The surface covered by the binder lay mainly along the C-terminal helix of a four helix bundle protein from the Bacteroidota/Chlorobiota group, where hydrophobic side chains sat between charged ones, and extended onto a short strand at the target's N-terminus. The binder was a nanobody, numbered here sequentially along its chain and not by an antibody scheme. All structures were predicted, and every binding outcome was computed from their interfaces, not measured.

Target sequence: MEKNNLCERLLKFAVDVILYLRTIKNSIETIDMKRQLVKSSTSSGANYEESQGSPTKPDAKTKIGISLKEMRESNYFLRIFNKLELGDINKNESLVKESVELKLILASIINKL

Starting nanobody sequence: QLQLVESGGGLVQPGGSLRLSCEASGFTDSIDIEGWYRQAPGKQRELVAFILAIGSLNYADSVKGRFTISRDNAKNTVYLQMNSLRPEDTAIYYCAAFVVRYNWLSYYWGKGTPVTVSS

Computed backbone of the complex, before any changes:
């Protein structure tokens, strides 16, 4: 059995995305996607953490919905970088896998609210 | 107490089929996400197929159209029907269950059942 804090797991995901992106040189084709992935990966964790202080279940559900949307976007950009073979391939593959798991977890939480 | 017990693995020729079973016992909370990972030697564990409590399904792209996940709630058992097996499907298959609470995730694994696809 493993037990972990989802806020901390999402924080780690965002940090690991940024560390991965440091292995990709900036270029015309990469710079905007890097910026967007930084935004989506950090926003996913931030919205989830915000939901933990929500005064009502509908407000929490809205914020977790945003967290899920941002995680889906993060998965999409990570898959683009994967297909372009950019940066550290081992880090990329680990992040793609983690983003799929986090999508499943966030979707399950939303369904329980 | 909390157990996931896999069965149904074995040796099979390419193009063949196997059906894996995972029986869950001892869970007092409902299982939110249940399904299968696999790990081939020297590779990272990868998602194969998962089913959410509400019935939503998720498959890895590499198995879509060949593998089918299903659940028998009366038996607390999840099945993975694996058709058109390929050598690259060779791995240890692990049943996994997630119990999701407000801010916590509890994560359970079976012992794994080996699947070998070779001529």
């Amino acid at each position: 059995m493993e037990k972990n804090n989802l806020c901390e797991r999402l924080l780690k995901f965002a940090v690991d995305v940024i560390l991965y992106l440091r292995t990709i040189k900036n270029s015309i084709e990469t710079i905007d996607m890097k910026r967007q992935l930084v935004k989506s990966s950090t926003s996913s964790g931030a919205n989830y953490e915000e939901s933990q202080g929500s005064p009502t279940k509908p407000d929490a559900k809205t914020k977790i919905g945003i967290s899920l949307k941002e995680m889906r976007e993060s998965n999409y950009f990570l898959r683009i970088f994967n297909k372009l073979e950019l940066g550290d391939i081992n880090k990329n593959e680990s992040l793609v896998k983690e983003s799929v798991e986090l999508k499943l977890i966030l979707a399950s939480i939303i369904n329980k609210l | 107490q909390l157990q996931l017990v896999e069965s149904g693995g074995g040796l099979v020729q390419p193009g063949g089929s196997l059906r894996l079973s995972c029986e869950a016992s001892g869970f007092t909370d409902s299982i939110d996400i249940e399904g299968w990972y696999r790990q081939a030697p020297g590779k990272q564990r990868e998602l194969v197929a998962f089913i959410l409590a509400i019935g939503s399904l998720n498959y890895a792209d590499s198995v879509k159209g060949r593998f089918t996940i299903s659940r028998d709630n009366a038996k607390n058992t999840v099945y993975l029907q694996m058709n058109s097996l390929r050598p690259e499907d060779t791995a240890i298959y692990y049943c996994a269950a997630f119990v999701v609470r407000y801010n916590w995730l509890s994560y359970y694994w079976g012992k794994g059942t080996p699947v070998t696809v070779s001529s």

In the starting model, CDR1, CDR2 and several framework residues lay against the helix between target Ser94 and Lys112. CDR3 reached the same helix and also paired, backbone to backbone, with target Glu2, Asn4 and Leu6. Each round made one swap in the current lead and was compared with it.

The first round made L105V in CDR3, and predicted affinity rose sharply. Like leucine, valine formed a backbone hydrogen bond with target Asn4 and rested against target Ile105. Elsewhere, binder Leu47 gained contact with target Lys97, and binder Tyr107 with target Arg9. A compact, β-branched residue may have suited the extended backbone needed for strand pairing. The swap was carried forward.

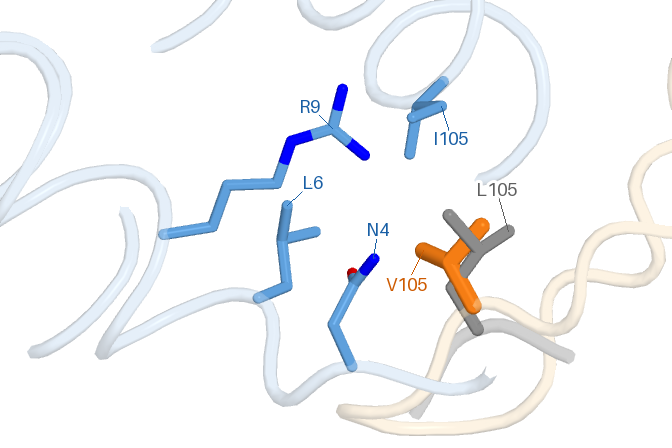
L105V is shown with target Asn4, Leu6, Arg9 and Ile105, with the old side chain gray, the new one orange and target residues blue. Here and below, any dashes link polar atoms that lie close in one sampled model; a bond that most other predictions lack is treated as absent in the text.

With V100I, also in CDR3, computed binding went up. Isoleucine kept valine's contacts with target Ile105 and Ile109 and its backbone hydrogen bond to target Lys112, and its extra carbon probably filled this hydrophobic patch more fully. Binder Asn103 meanwhile exchanged hydrogen bonds to target Asn5 and Cys7 for one to target Gln52. This variant became the current lead.

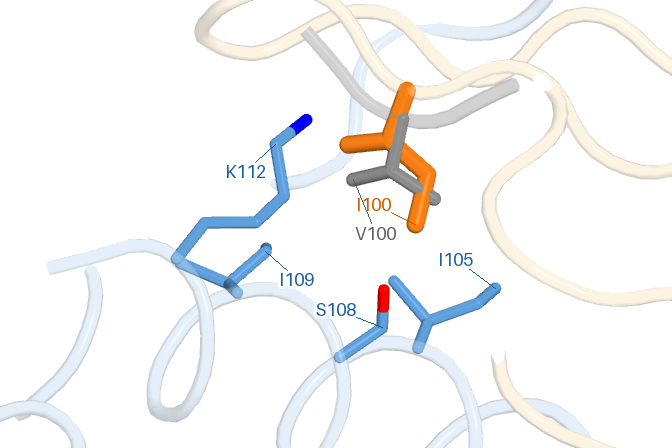
V100I is shown with target Ile105, Ser108, Ile109 and Lys112.

The CDR2 swap F50L left predicted affinity about the same. Leucine covered target Leu104 as phenylalanine had, suggesting that an aromatic ring was not essential there, although binder Leu47 lost its contacts with target Lys97, Val100 and Glu101. The current lead kept Phe50.

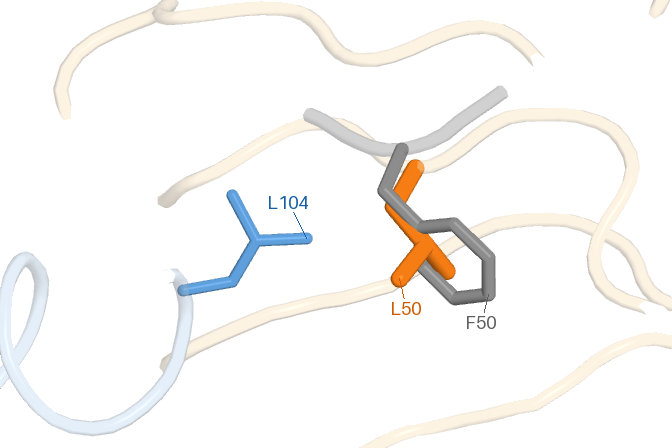
F50L is shown beside target Leu104.

V105Y was strongly disfavored by the calculation. Tyrosine preserved the pairing with target Asn4 and the contact with target Ile105, and added packing and a hydrogen bond to target Arg9. However, binder Leu52 came away from target Ala107 and Ser108, and binder Trp104 from target Asn4. Accommodating the ring may have disturbed the wider fit, and valine stayed.

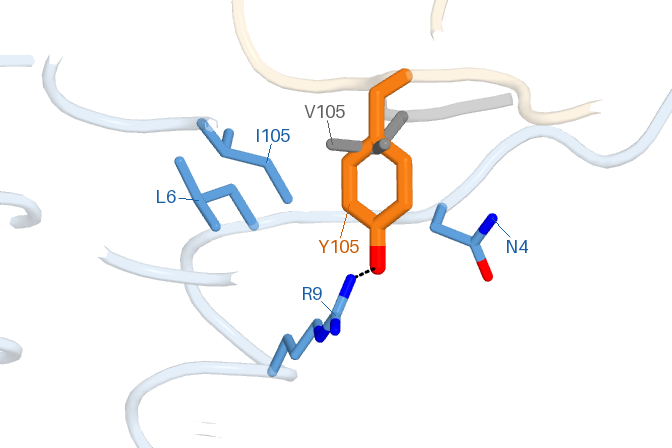
V105Y is shown with target Asn4, Leu6, Arg9 and Ile105.

Computed binding was essentially unchanged by S106T in CDR3. Serine had only grazed target Glu2 and Lys3, whereas threonine lay against target Met1. That contact at the very end of the chain apparently added little, and the swap was not kept.

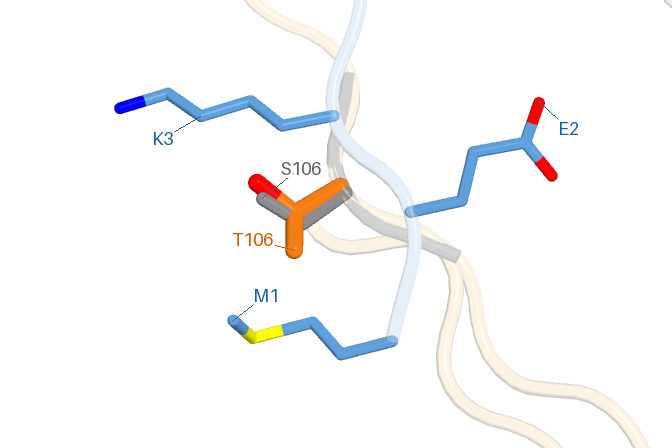
S106T is shown with target Met1, Glu2 and Lys3.

The next round introduced L52F in CDR2, and predicted affinity decreased. Phenylalanine retained leucine's contacts with target Ala107 and Ser108 and also reached target Leu104, but binder Ile33 lost target Ile105 and binder Leu47 lost target Lys97. A rigid ring over these small helix residues may have displaced neighboring packing.

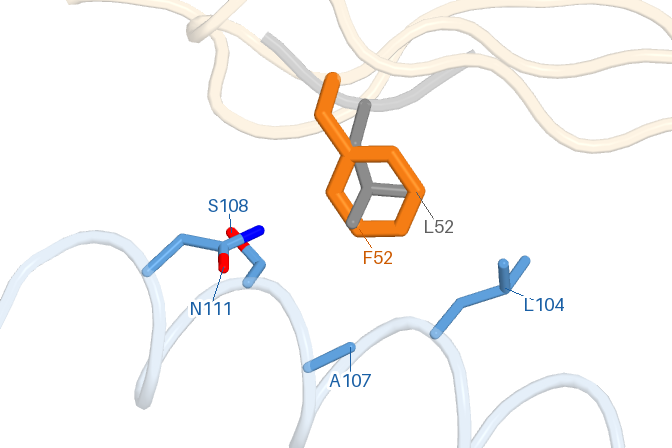
L52F is shown with target Leu104, Ala107, Ser108 and Asn111.

The L52Y variant was expected to be a weaker binder than the current lead. Tyrosine touched the same three target residues as phenylalanine. Binder Leu47 traded target Lys97 for target Leu104, and binder Trp109 met target Met1. Both aromatic swaps thus broadened the local contact without benefit, which suggested that leucine fitted this part of the helix better, and it remained.

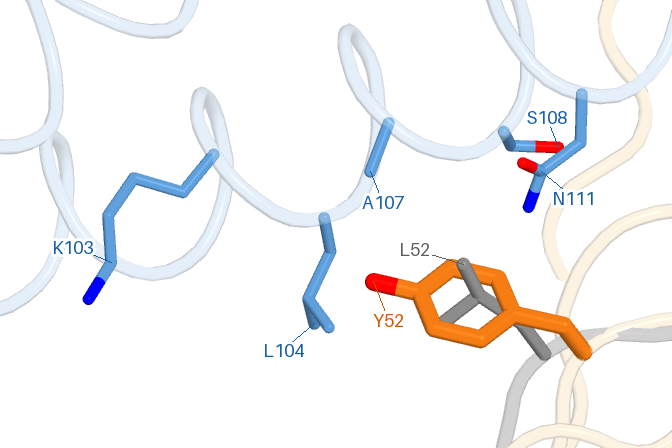
L52Y is shown with target Lys103, Leu104, Ala107, Ser108 and Asn111.

Predicted affinity fell steeply with V105P. The variant could not be placed reliably on the target, so its contacts could not be interpreted. Proline lacks a backbone amide hydrogen and restricts the chain's conformation, either of which could have broken the pairing that valine made with target Asn4.

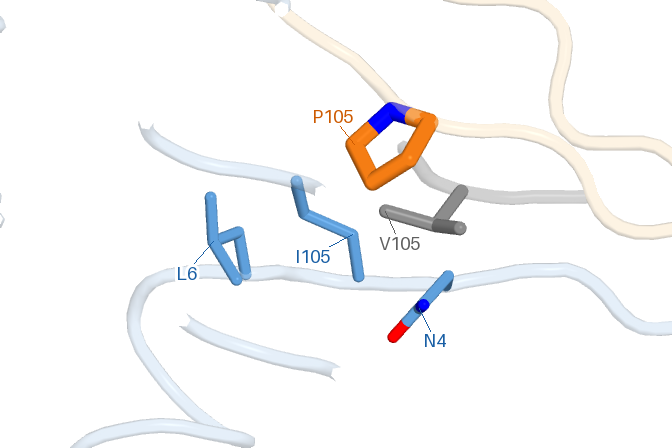
V105P is shown with target Asn4, Leu6 and Ile105.

In CDR1, D32N made computed binding go down. Aspartate had lain against target Lys112 and formed a salt bridge with it, while asparagine only brushed that lysine and target Ser108. Because the two side chains are nearly the same size, loss of the negative charge was the likely cause.

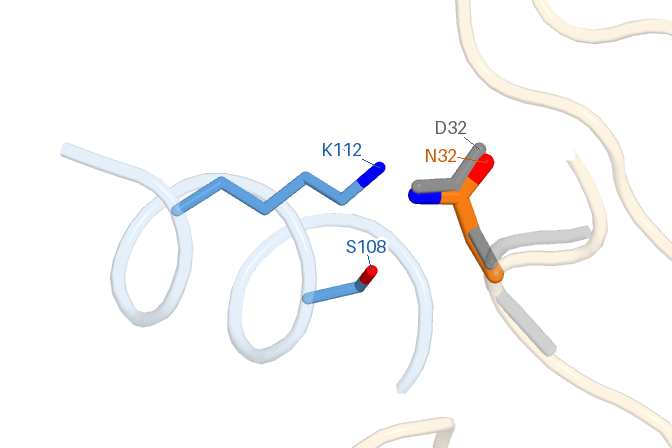
D32N is shown with target Ser108 and Lys112.

V105A was disfavored by the calculation. Alanine held the backbone bond to target Asn4, but touched target Leu6 in place of Ile105. Binder Asn103 also shifted its hydrogen bonding from target Gln52 back to target Asn5 and Cys7. A methyl group was probably too short to link the paired strand to the helix as valine did.

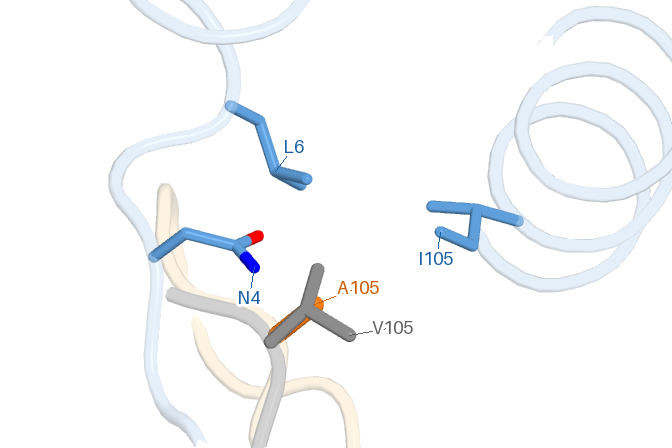
V105A is shown with target Asn4, Leu6 and Ile105.

After Y107W in CDR3, predicted affinity stayed about level. Tryptophan maintained the backbone bond and packing with target Glu2 but gave up tyrosine's contact with target Arg9 and its hydrogen bonds to target Arg9 and Glu101. New contacts of binder Phe98 with target Glu101 and binder Trp109 with target Met1 may have compensated. The current lead did not change.

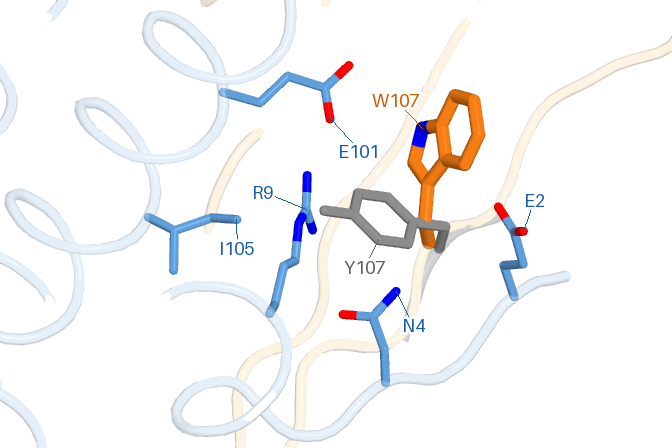
Y107W is shown with target Glu2, Asn4, Arg9, Glu101 and Ile105.

The calculation was indifferent to N103S in CDR3. Serine reproduced asparagine's backbone bond to target Leu6 and its hydrogen bonds to target Tyr48 and Gln52, while leaning on the tyrosine instead of the glutamine. Binder Phe98 again reached target Glu101. Either small polar residue seemed adequate, and asparagine was retained.

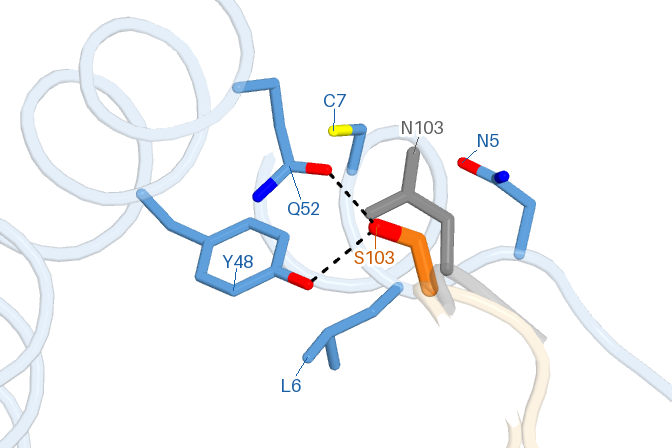
N103S is shown with target Asn5, Leu6, Cys7, Tyr48 and Gln52.

With D32L, the nanobody was expected to be a much weaker binder. No dependable arrangement of the complex emerged, leaving the structural cause uncertain. Leucine resembles aspartate in shape, but it could not have supplied the salt bridge to target Lys112.

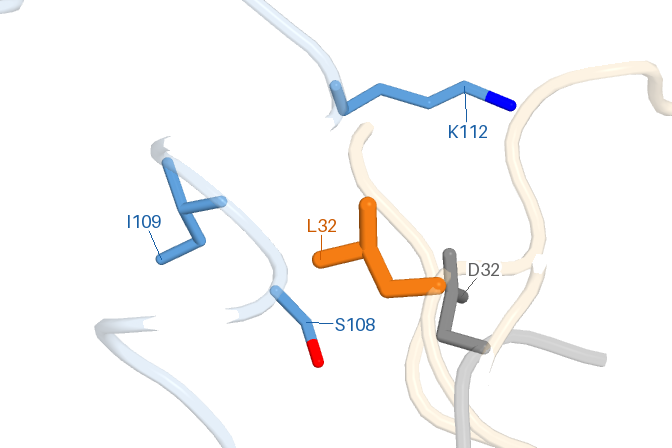
D32L is shown with target Ser108, Ile109 and Lys112.

D32Y followed, and computed binding went down markedly. Tyrosine found no stable partner on the target. Although binder Ile31 now touched target Ser108 and Lys112, the lysine lost both its salt bridge and its hydrogen bond to the backbone of binder Ile100. Binder Leu47 also parted from target Lys97 and Glu101, so the disturbance appeared to spread along the helix.

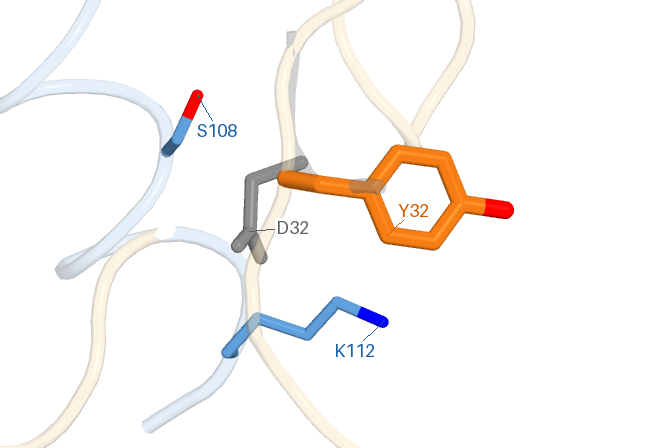
D32Y is shown with target Ser108 and Lys112.

Predicted affinity increased with Y107K. Lysine kept the backbone bond to target Glu2 and replaced tyrosine's hydrogen bonds to target Arg9 and Glu101 with salt bridges to target Glu2 and Glu101. Binder Phe98 gained contact with target Glu101, and binder Trp109 a hydrogen bond to target Glu2. A flexible cation between two carboxylates plausibly suited this site better than either aromatic residue. The swap was carried into the current lead.

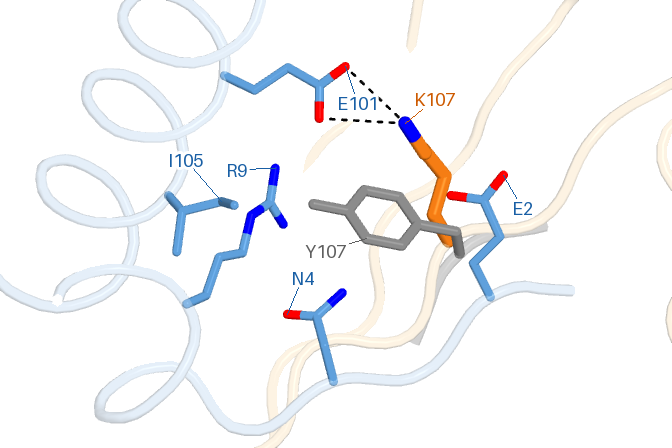
Y107K is shown with target Glu2, Asn4, Arg9, Glu101 and Ile105.

On that background, N103Y caused predicted affinity to fall. The backbone bond to target Leu6 survived, but the hydrogen bonds to target Tyr48 and Gln52 did not. Since asparagine and serine had both made them, tyrosine was probably too long to position its polar group there.

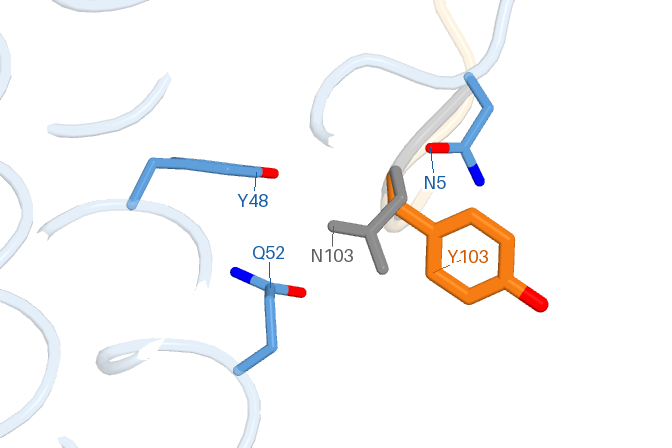
N103Y is shown with target Asn5, Tyr48 and Gln52.

I100T was heavily disfavored by the calculation. Threonine still touched target Ile109 and kept the backbone bond to target Lys112, but lost target Ile105. Binder Asn103 switched a hydrogen bond from target Gln52 to Asn5, and binder Arg101 no longer sat close to the like charge of target Lys112. As threonine is about the size of valine, which had reached both isoleucines, its hydroxyl was probably a poor match for the hydrophobic patch.

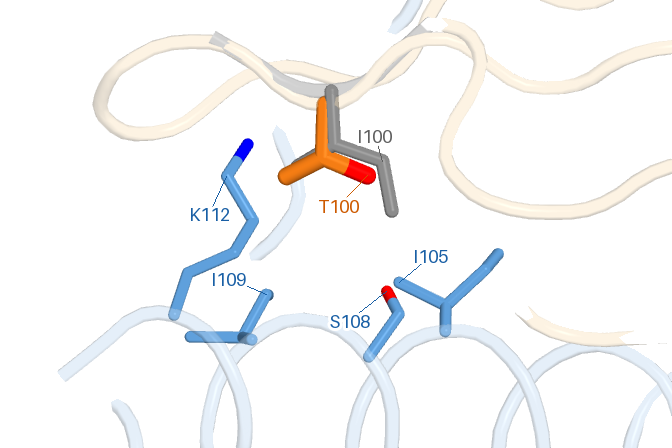
I100T is shown with target Ile105, Ser108, Ile109 and Lys112.

When D32T was made, predicted affinity decreased. Threonine rested against target Lys112 without forming a salt bridge. Binder Ser106 gained contact with target Met1 and binder Arg101 was no longer near target Lys112, but these changes evidently did not make up for the missing charge.

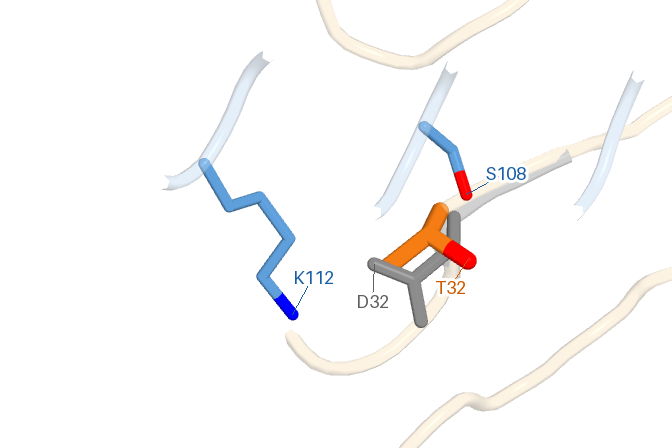
D32T is shown with target Ser108 and Lys112.

The CDR3 swap F98K sent computed binding far down. Phenylalanine had covered target Glu101 and Ile105, whereas lysine made only a salt bridge to the glutamate, and binder Leu47 lost target Lys97. With binder Lys107 already paired to that glutamate, a second cation probably offered little in return for the lost hydrophobic cover. Phenylalanine was kept.

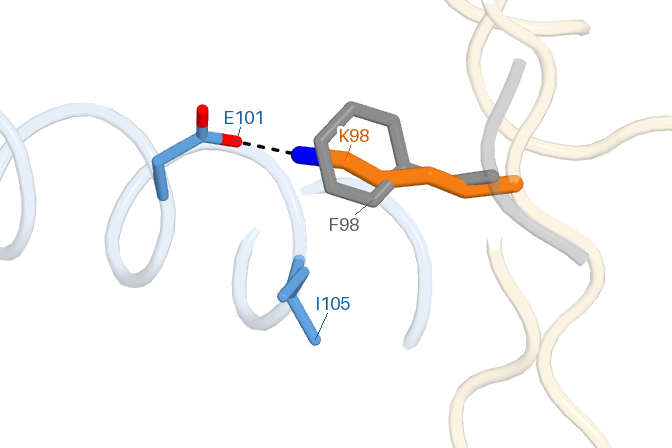
F98K is shown with target Glu101 and Ile105.

The best design in the series carried L105V, V100I and Y107K. Its interface was confidently modelled, and it was expected to be a much stronger binder than the starting nanobody.

Final nanobody sequence: QLQLVESGGGLVQPGGSLRLSCEASGFTDSIDIEGWYRQAPGKQRELVAFILAIGSLNYADSVKGRFTISRDNAKNTVYLQMNSLRPEDTAIYYCAAFVIRYNWVSKYWGKGTPVTVSS

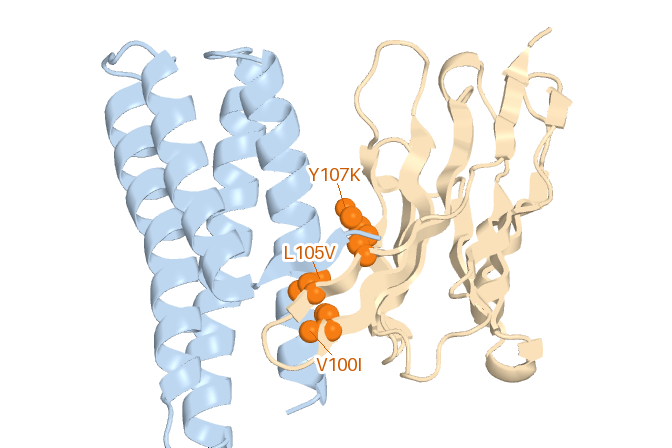
The whole final complex is shown with the target pale blue, the binder pale orange and the side chains that differ from the start as orange spheres.

Overall, the predictions favored a binder that covered target Leu104, Ile105 and Ile109 with well-fitted hydrophobic side chains while pairing with the N-terminal strand through the backbone of binder positions 103, 105 and 107. In the binder, this meant phenylalanine over lysine at 98, isoleucine at 100, valine at 105 and leucine at 52, with either phenylalanine or leucine at 50. Around that core, they favored complementary polar groups: binder Asp32 opposite target Lys112, binder Lys107 between target Glu2 and Glu101, and asparagine or serine at binder 103 facing target Tyr48 and Gln52.

The binder changes they disfavored were removal of the charge at 32, aromatic bulk at 52, 103 or 105, proline or a side chain as small as alanine at 105, and polar replacements at 98 or 100. An added contact or salt bridge did not by itself raise predicted affinity, particularly when existing hydrophobic packing was lost in exchange.